# Nanobody mutations against an XdhC family protein

The surface covered by the nanobody was the exposed side of a helix, rich in charged and polar side chains, together with the strands beside it. It belonged to the target, an XdhC family protein from a Chloroflexota bacterium.

Target sequence: MNATSIYNEIQSSLKKGERIAIATVVKTVGAAPCGVGTKMVVRADGTTYGSFSGPNIDGRVAHEALQAIQEGRTYVTHFHMDADQGEAVGSCGATLEVFIEILRPEPRLILARPPPG

Starting nanobody: EVQLVESGGGLVQPGGSLRLSCTASGMFSSIIYMGWYRQAPGNQRELAATIGSTGITIYADSVKGRFTISRDKNTVYLQMNSLKPEDTAVYYCHLRARISEYRASDYWGQGTQVTVSS

In silico complex, binder last:
């Protein structure tokens, strides 16, 4: 019951040979719906695990991550959450700085060699 | 400058249909996704439907099965069927586009009113 975690989902997808994206909040400005360190896994079919605490932001992040998977690119981007926030309190918006990281299925290379130094 | 040109809103009876369109033009290299957000009076703006460059679509639960989003190059369409009074809102076209190799920006239309009333 409690064995599933975001890292278990990552490893499960990689063992199946799937390319995935991991979106991590690395900075917030304003009334953000989630904190720094919050993660989402996005699979190539558009399914997700984890949430930034709103259907509006999760879908926006998913589309960006899907394009990143297709392009094989890891990068940082920004999402502004003005009047379309589902989770904002008061009248102020928020900005999330999100790190989009692409992980490829390389399980045997990772397991076979410890990194030097 | 990036421009979004929206059309297709209006007044319709419950059970009726409308088709929204939005065309993106200007200086951007590629579309990451386009779609429609809506805002009813007194509410926060919420996603209605989006379509990404990969072809994957995302719908709000409240519109699934009634709305269909599609894209032809820089134009996105929202076919809205079986309209209900709760679909009454200003519908804003949204574009997230890549403007350089590693930079993306969000753009919003001026909004078009959809009113579902007898």
């Amino acid at each position: 019951m409690n064995a599933t975690s975001i890292y278990n989902e990552i490893q499960s997808s990689l063992k199946k040979g799937e390319r995935i994206a991991i979106a991590t909040v690395v900075k917030t400005v304003g009334a953000a719906p989630c904190g720094v360190g919050t993660k989402m896994v996005v699979r190539a079919d558009g399914t997700t695990y984890g949430s930034f605490s709103g259907p509006n932001i999760d879908g926006r992040v998913a589309h960006e991550a899907l394009q990143a998977i297709q392009e094989g690119r890891t990068y940082v981007t920004h999402f502004h959450m003005d009047a379309d926030q589902g989770e904002a309190v008061g009248s102020c918006g928020a900005t999330l700085e999100v790190f989009i990281e692409i992980l490829r299925p390389e399980p045997r290379l990772i397991l076979a060699r410890p990194p030097p130094g | 400058e990036v421009q979004l040109v929206e059309s297709g809103g209006g007044l319709v009876q419950p059970g009726g249909s409308l088709r929204l369109s939005c065309t993106a033009s200007g200086m951007f290299s590629s579309i990451i996704y386009m779609g429609w957000y809506r805002q009813a009076p007194g509410n926060q703006r919420e996603l209605a439907a989006t379509i990404g460059s990969t072809g994957i679509t995302i719908y709000a639960d409240s519109v699934k099965g009634r709305f269909t989003i599609s894209r032809d190059k820089n134009t996105v369409y929202l076919q809205m069927n079986s309209l209900k009074p709760e679909d009454t809102a200003v519908y804003y076209c949204h574009l997230r586009a890549r403007i350089s190799e590693y930079r993306a920006s969000d753009y919003w239309g001026q909004g078009t009113q959809v009113t579902v009333s007898s």

All structures and binding changes here were computed predictions rather than laboratory observations. Residues were numbered sequentially along each chain, not by an antibody scheme. Each trial mutated the best binder so far, called the template.

## Trial 1: Ile56 to Val, Ile58 to Gln

Both mutations lay in the binder's CDR2, where Ile56 rested on target Asp45, Gly46 and Leu66, and Ile58 on target Gly59 and His63. Against the template, the variant was predicted to bind far more weakly, and it was dropped.

Val56 reached only target Leu66, and Gln58 hydrogen-bonded to target His63. Binder Tyr33 also lost its hold on target Arg60. Reduced nonpolar packing may have contributed, but neither mutation was isolated.

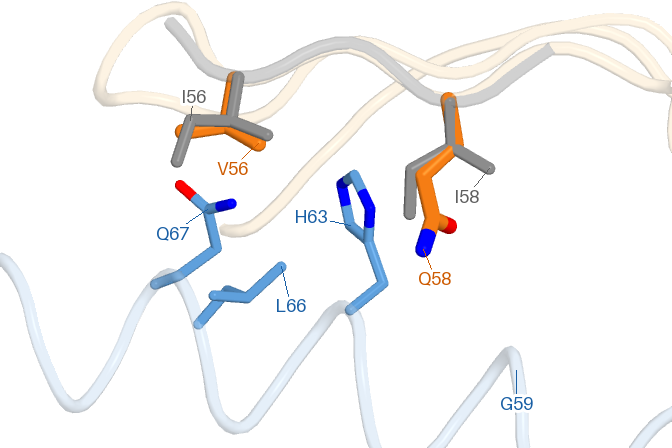
Ile56 to Val and Ile58 to Gln (old side chains gray, new orange) near target Gly59, His63, Leu66 and Gln67 (blue), with the old binder laid onto the new pose. Only one of the repeated predictions is pictured each time, with dashes for its possible hydrogen bonds; the text counts only contacts that most of the models share.

## Trial 2: Ile32 to Leu

Binder Ile32, in CDR1, lay against target Glu64 and Gln67. What followed from changing it to Leu was a large predicted impairment of binding, so Ile stayed.

The variant could not be placed reliably on the target. Since the two side chains differ only in branching, local shape probably mattered more than hydrophobicity.

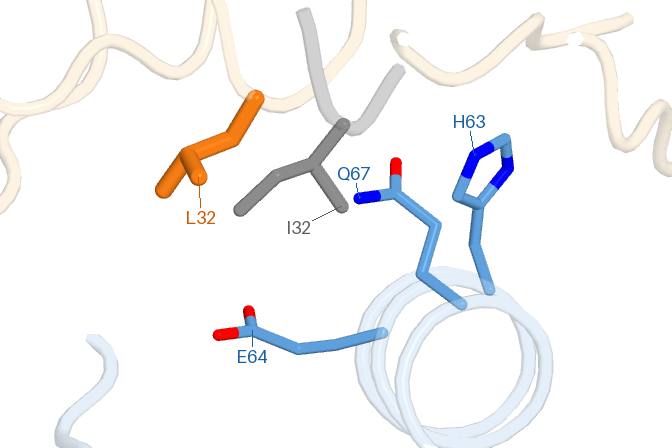
Ile32 to Leu, with target His63, Glu64 and Gln67.

## Trial 3: Tyr33 to Phe

Binder Tyr33, in CDR1, hydrogen-bonded to target Arg60 and leaned on both it and His63. With Phe included, the binder tracked the template closely in predicted binding, and Tyr was retained.

The pose shifted, setting Phe33 against target His63, Glu64 and Gln67. The ring's new packing may have offset the loss of the hydroxyl.

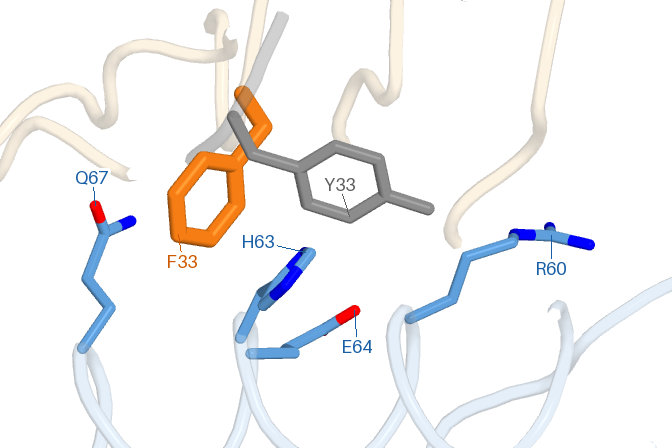
Tyr33 to Phe, with target Arg60, His63, Glu64 and Gln67.

## Trial 4: Glu101 to Lys

Binder Glu101, in CDR3, held target Arg73 through a salt bridge and a backbone hydrogen bond. When it became Lys, the complex was expected to form about as readily, and the template stood.

Lys101 found no lasting partner on the target. The original bridge apparently added little, as is common for ion pairs exposed to water.

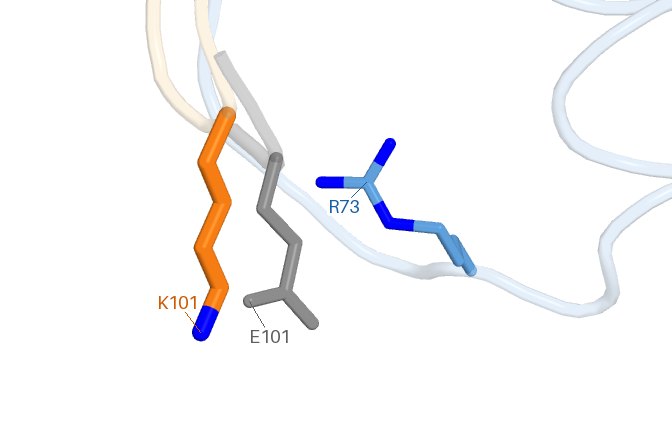
Glu101 to Lys, with target Arg73.

## Trial 5: Ile51 to Gln

Binder Ile51, in CDR2, only grazed target His63. The prediction flagged Gln here as probably indistinguishable from the template, and it was not adopted.

Gln51 was just as marginal to target His63, which may be why the added polarity made little difference.

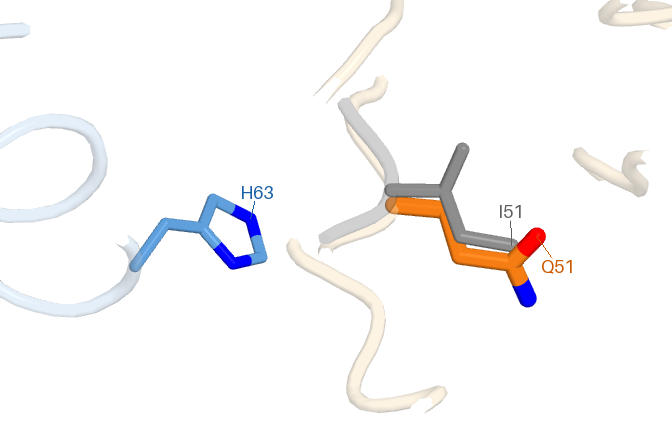
Ile51 to Gln, with target His63.

## Trial 6: Ser30 to Asn, Glu101 to Arg

Binder Ser30, in CDR1, brushed target Gln67, while binder Glu101 paired with target Arg73. Variant and template were predicted to bind about equally, so neither mutation was kept.

Asn30 still only brushed target Gln67, though the backbone of binder Ile31 gained a hydrogen bond to it. Arg101 put a positive charge beside target Arg73, again suggesting that charge at this binder position mattered little.

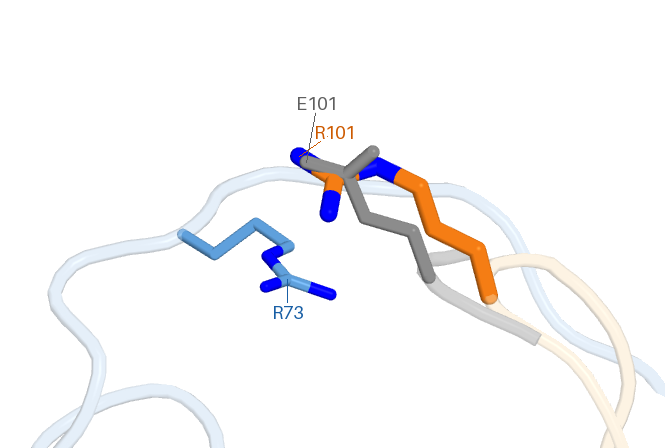
Glu101 to Arg, with target Arg73.

## Trial 7: Ile51 to Leu, Ile56 to Val

In the binder's CDR2, Ile51 scarcely met target His63, and Ile56 covered target Asp45, Gly46 and Leu66. The mutations brought a predicted enhancement of binding, and both entered the template.

Leu51 remained peripheral, and Val56 kept only target Leu66, so the contacts did not explain the gain. Val56 had also appeared in trial 1, which suggested that the accompanying mutation mattered.

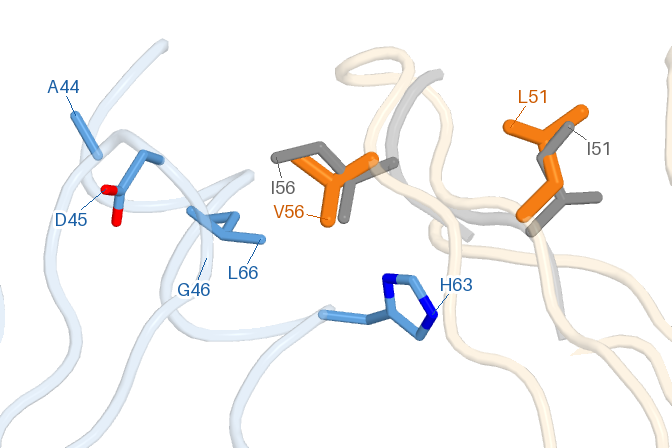
Ile56 to Val and Ile51 to Leu, with target Ala44, Asp45, Gly46, His63 and Leu66.

## Trial 8: Ile32 to Arg, His94 to Trp, Arg98 to Tyr

Binder Ile32 rested on target Glu64. In the binder's CDR3, His94 grazed target Arg60, and Arg98 formed a salt bridge with target Glu71, close to Arg73. Carrying these mutations, the binder was predicted to underperform the template, which stayed in place.

Arg32 bridged to target Glu64 and Glu71 and hydrogen-bonded to Tyr75, Trp94 covered target Arg60 and His63, and Tyr98 hardly reached target Glu64. The pose shifted, parting binder Tyr33 from target Arg60 and breaking the backbone bond of binder Arg45 to target Asn56. The new contacts seemingly did not repay those lost.

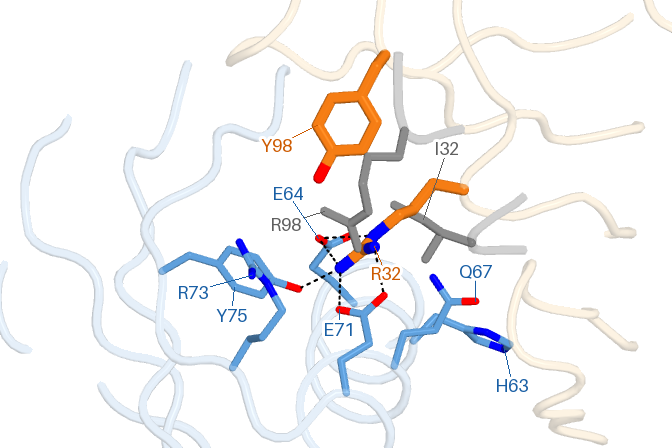
Ile32 to Arg and Arg98 to Tyr, with target His63, Glu64, Gln67, Glu71, Arg73 and Tyr75.

## Trial 9: Tyr33 to Arg

Binder Tyr33 lay on target Arg60 and His63, hydrogen-bonding to the former. With Arg in its place, the complex was expected to form far less readily, and the mutation was discarded.

No dependable pose emerged. Since Phe had been tolerated, the likely causes were the loss of the ring and a positive charge near target Arg60.

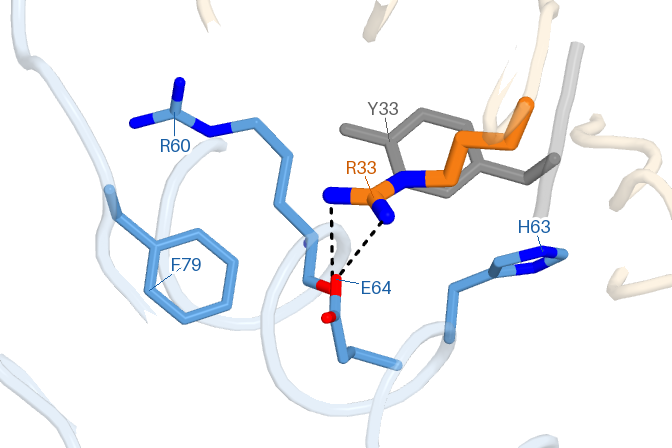
Tyr33 to Arg, with target Arg60, His63, Glu64 and Phe79.

## Trial 10: Thr50 to Phe, Leu51 to Ser, Arg96 to Gly

In CDR2, binder Thr50 hydrogen-bonded to target His63, which binder Leu51 only skimmed. Binder Arg96, in CDR3, sat near target Arg60, formed a salt bridge with Glu64, hydrogen-bonded to Thr77 and the His78 backbone, and lay on Phe79. The prediction flagged the variant as probably far looser than the template, and it was set aside.

Its position on the target was uncertain. Removing the Arg96 network was a plausible cause, but so was crowding by Phe50, and Ser51 could not be excluded.

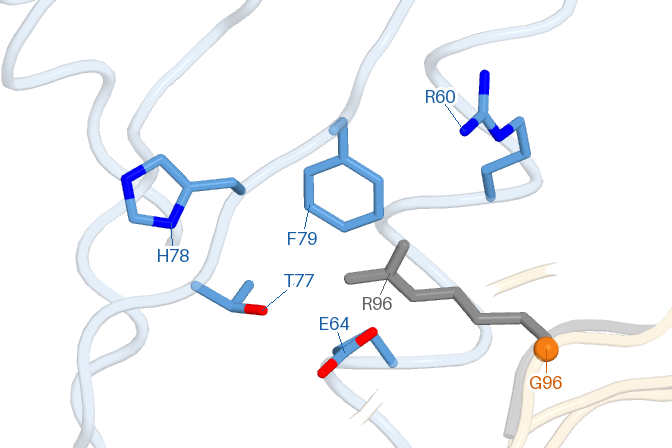
Arg96 to Gly, with target Arg60, Glu64, Thr77, His78 and Phe79, the variant laid onto the earlier design's pose.

## Trial 11: Gly52 to Tyr

Binder Gly52, in CDR2, made glancing contact with target His63. Compared with the template, the Tyr variant was predicted to bind far more weakly, so Gly remained.

The modelled complex had no trustworthy arrangement. There was probably too little room for a large side chain against the helix.

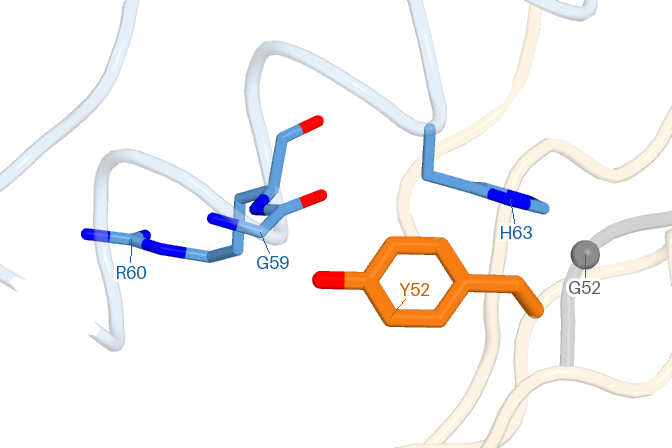
Gly52 to Tyr, with target Gly59, Arg60 and His63.

## Trial 12: Ala104 to Gln

Binder Ala104, in CDR3, only just reached target Glu64 and Thr77. Changing it to Gln enhanced predicted binding, and the variant became the template.

Gln104 hydrogen-bonded to target Thr77, and the pose shifted. Binder Tyr33 moved its hydrogen bond to the backbone of target Arg60 and its packing to Glu64, while binder Ile32 left target Glu64 and bonded through its backbone to Gln67. The longer polar side chain probably spanned a gap that Ala could not, though the shift may also have helped.

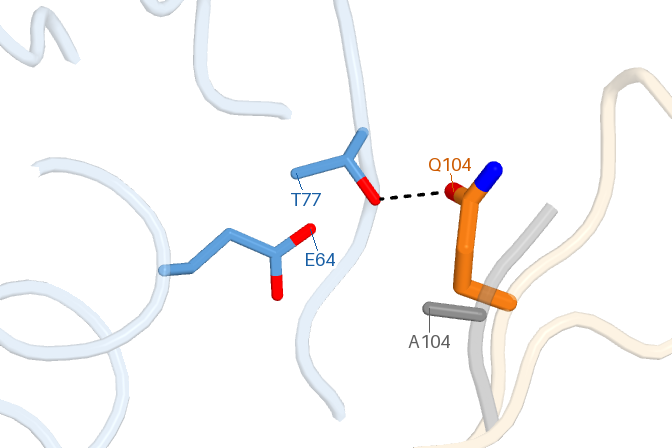
Ala104 to Gln, with target Glu64 and Thr77.

## Trial 13: Leu51 to Ile

Binder Leu51, at the fringe of target His63, was returned to the starting residue. With Ile included, the binder was predicted to fall far short of the template, and Leu stayed.

Ile51 touched the target just as lightly. Elsewhere, binder Ile32 and Arg45 lost backbone hydrogen bonds to target Gln67 and Asn56 respectively, and binder Glu46 came away from target Pro55. The effect therefore seemed indirect, perhaps acting through the seating of CDR2.

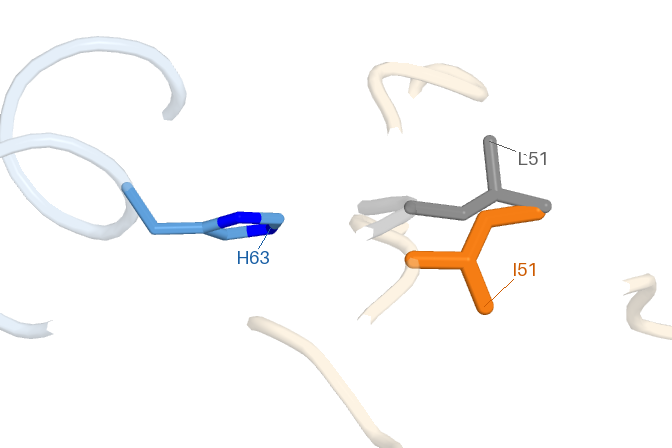
Leu51 to Ile, with target His63.

## Trial 14: Ile32 to Pro, Leu51 to Ile, Ile58 to Leu

The backbone of binder Ile32 bonded to target Gln67, binder Leu51 skimmed target His63, and binder Ile58 lay across target Ala62, His63 and Leu66. After the mutations, the complex was expected to form more readily, and all three were carried forward.

Pro32 rested on target Gln67, Ile51 stayed peripheral, and Leu58 extended its packing to target Gly46. Binder Tyr33 gained a hydrogen bond to target Glu64, as did binder Tyr37 to the backbone of target Gly59. A closer fit along the helix was a likely reason, though no single mutation could be credited. Ile51 alone had just been costly, so its effect was either outweighed or dependent on its surroundings.

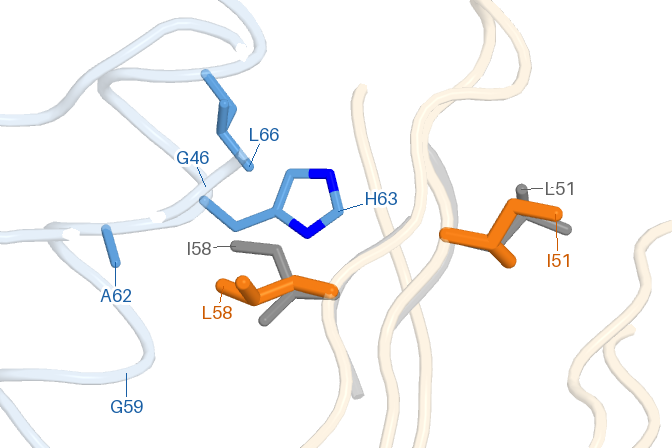
Ile58 to Leu and Leu51 to Ile, with target Gly46, Gly59, Ala62, His63 and Leu66.

## Trial 15: Tyr33 to Phe, Gly52 to Val, Arg98 to Tyr

Binder Tyr33 covered target His63, Glu64 and Gln67, hydrogen-bonding to Glu64 and the Arg60 backbone. Binder Gly52 grazed target His63 and Gln67, and binder Arg98 paired with target Glu71. The prediction marked the variant as probably far looser, and the template was unchanged.

Phe33 kept the packing without the hydrogen bonds, Val52 pressed on target Leu66 and Gln67, and Tyr98 traded the salt bridge for a hydrogen bond to target Glu64. Binder Gln44 and Arg45 lost bonds to the target backbone at Ala88 and Asp84. Bulk at binder position 52 may have displaced the framework, but the lost polar contacts of Tyr33 and Arg98 could also have counted.

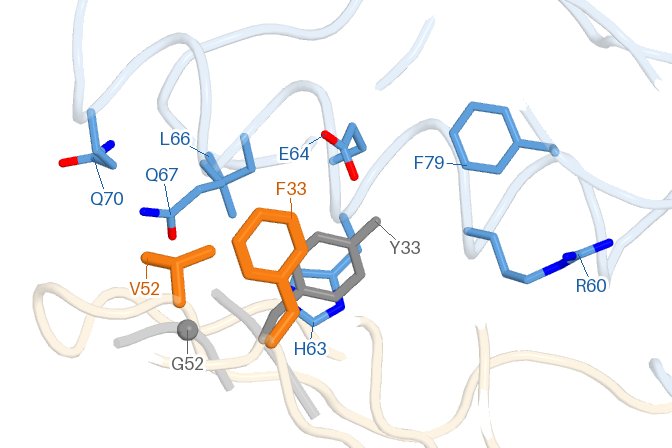
Tyr33 to Phe and Gly52 to Val, with target Arg60, His63, Glu64, Leu66, Gln67, Gln70 and Phe79.

## Trial 16: Ser29 to Arg

Binder Ser29, in CDR1, had no persistent contact with the target. The Arg variant and the template were predicted to bind about the same, and Ser was kept.

Binder Gln104 gained a hydrogen bond to target Glu64, but Arg29 itself found no partner and probably pointed into solvent.

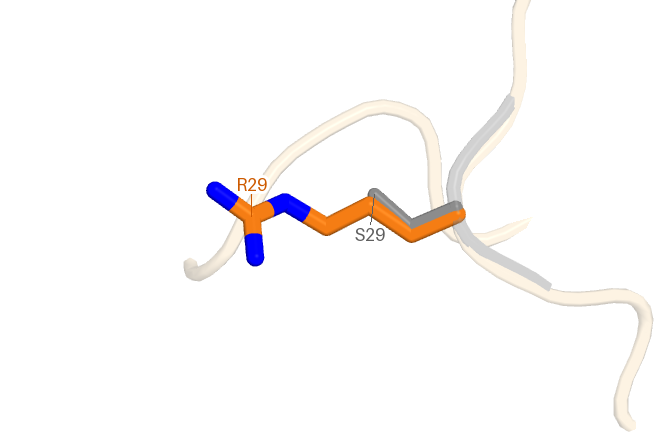
Ser29 to Arg, with no target residue close enough to be drawn.

## Trial 17: Tyr33 to Asn, Arg96 to Ile

Binder Tyr33 engaged target Arg60, His63, Glu64 and Gln67, while binder Arg96 linked target Glu64 to Thr77, His78 and Phe79. Replacing both severely impaired predicted binding, and neither mutation was taken up.

No convincing pose was found. Losing the ring on the helix and the charged link to the strand probably removed central anchors, though their shares could not be separated.

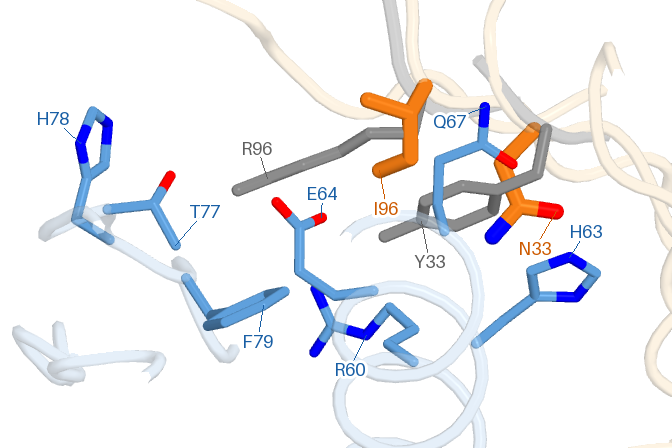
Tyr33 to Asn and Arg96 to Ile, with target Arg60, His63, Glu64, Gln67, Thr77, His78 and Phe79, the variant laid onto the earlier design's pose.

## Trial 18: Tyr33 to Glu, Ser53 to Asp, Leu58 to Pro

Binder Tyr33 held the same helix contacts. In the binder's CDR2, Ser53 hydrogen-bonded to target Gln67, and Leu58 covered target Gly46, Ala62, His63 and Leu66. With these mutations, the binder was predicted to trail the template by a wide margin, and they were dropped.

The binding geometry was left unresolved. The new acids may have been repelled by target Glu64, and Pro58 may have distorted the binder's backbone.

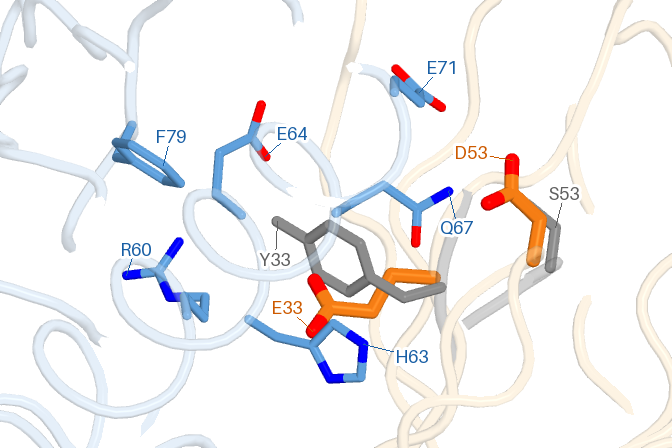
Tyr33 to Glu and Ser53 to Asp, with target Arg60, His63, Glu64, Gln67, Glu71 and Phe79.

## The final design

The best design came from trial 14 and was predicted to bind far better than the start, with a confidently modelled interface. It carried Ile32 to Pro, Ile56 to Val, Ile58 to Leu and Ala104 to Gln, with position 51 back at Ile.

Final nanobody: EVQLVESGGGLVQPGGSLRLSCTASGMFSSIPYMGWYRQAPGNQRELAATIGSTGVTLYADSVKGRFTISRDKNTVYLQMNSLKPEDTAVYYCHLRARISEYRQSDYWGQGTQVTVSS

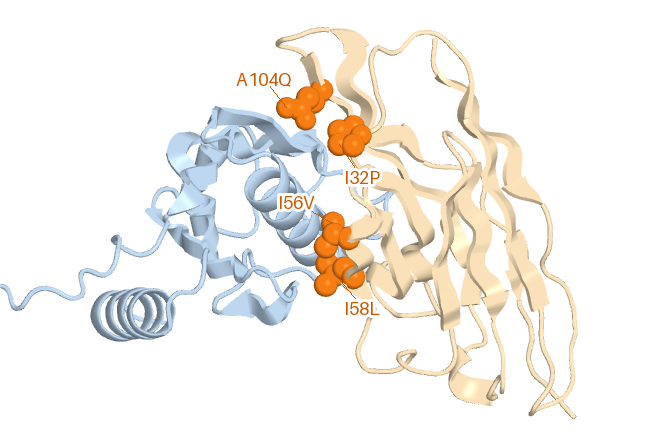
The whole final complex, with the target pale blue, the binder pale orange and the side chains that differ from the start as orange spheres.

## What the target wanted from a binder

The predictions favored an aromatic ring at binder position 33 against target His63, Glu64 and Gln67, and retention of binder Arg96 between target Glu64 and the neighbouring strand, although Arg96 was never mutated alone. Binder Gln104, long and polar enough to reach target Thr77, gave the only gain traced to a single mutation. The favored combination also had compact nonpolar binder residues along the helix: Pro32, Val56 and Leu58.

In the final model, binder Thr50 hydrogen-bonded to target His63, and binder Arg98 and Asp106 paired with target Glu71 and Arg60 respectively. The binder's framework added Tyr37, Gln44, Arg45 and Trp108 around the start of the target helix and the loop from Asp84 to Ala88, though these positions were never varied.

The predictions disfavored Leu at binder position 32, and every variant that put bulk at 52, removed the ring at 33, or replaced Arg96 or Arg98, often alongside other mutations. Binder positions 29 and 101 tolerated changes of charge, whereas position 51, despite hardly meeting the target, had to be judged together with the rest of the sequence.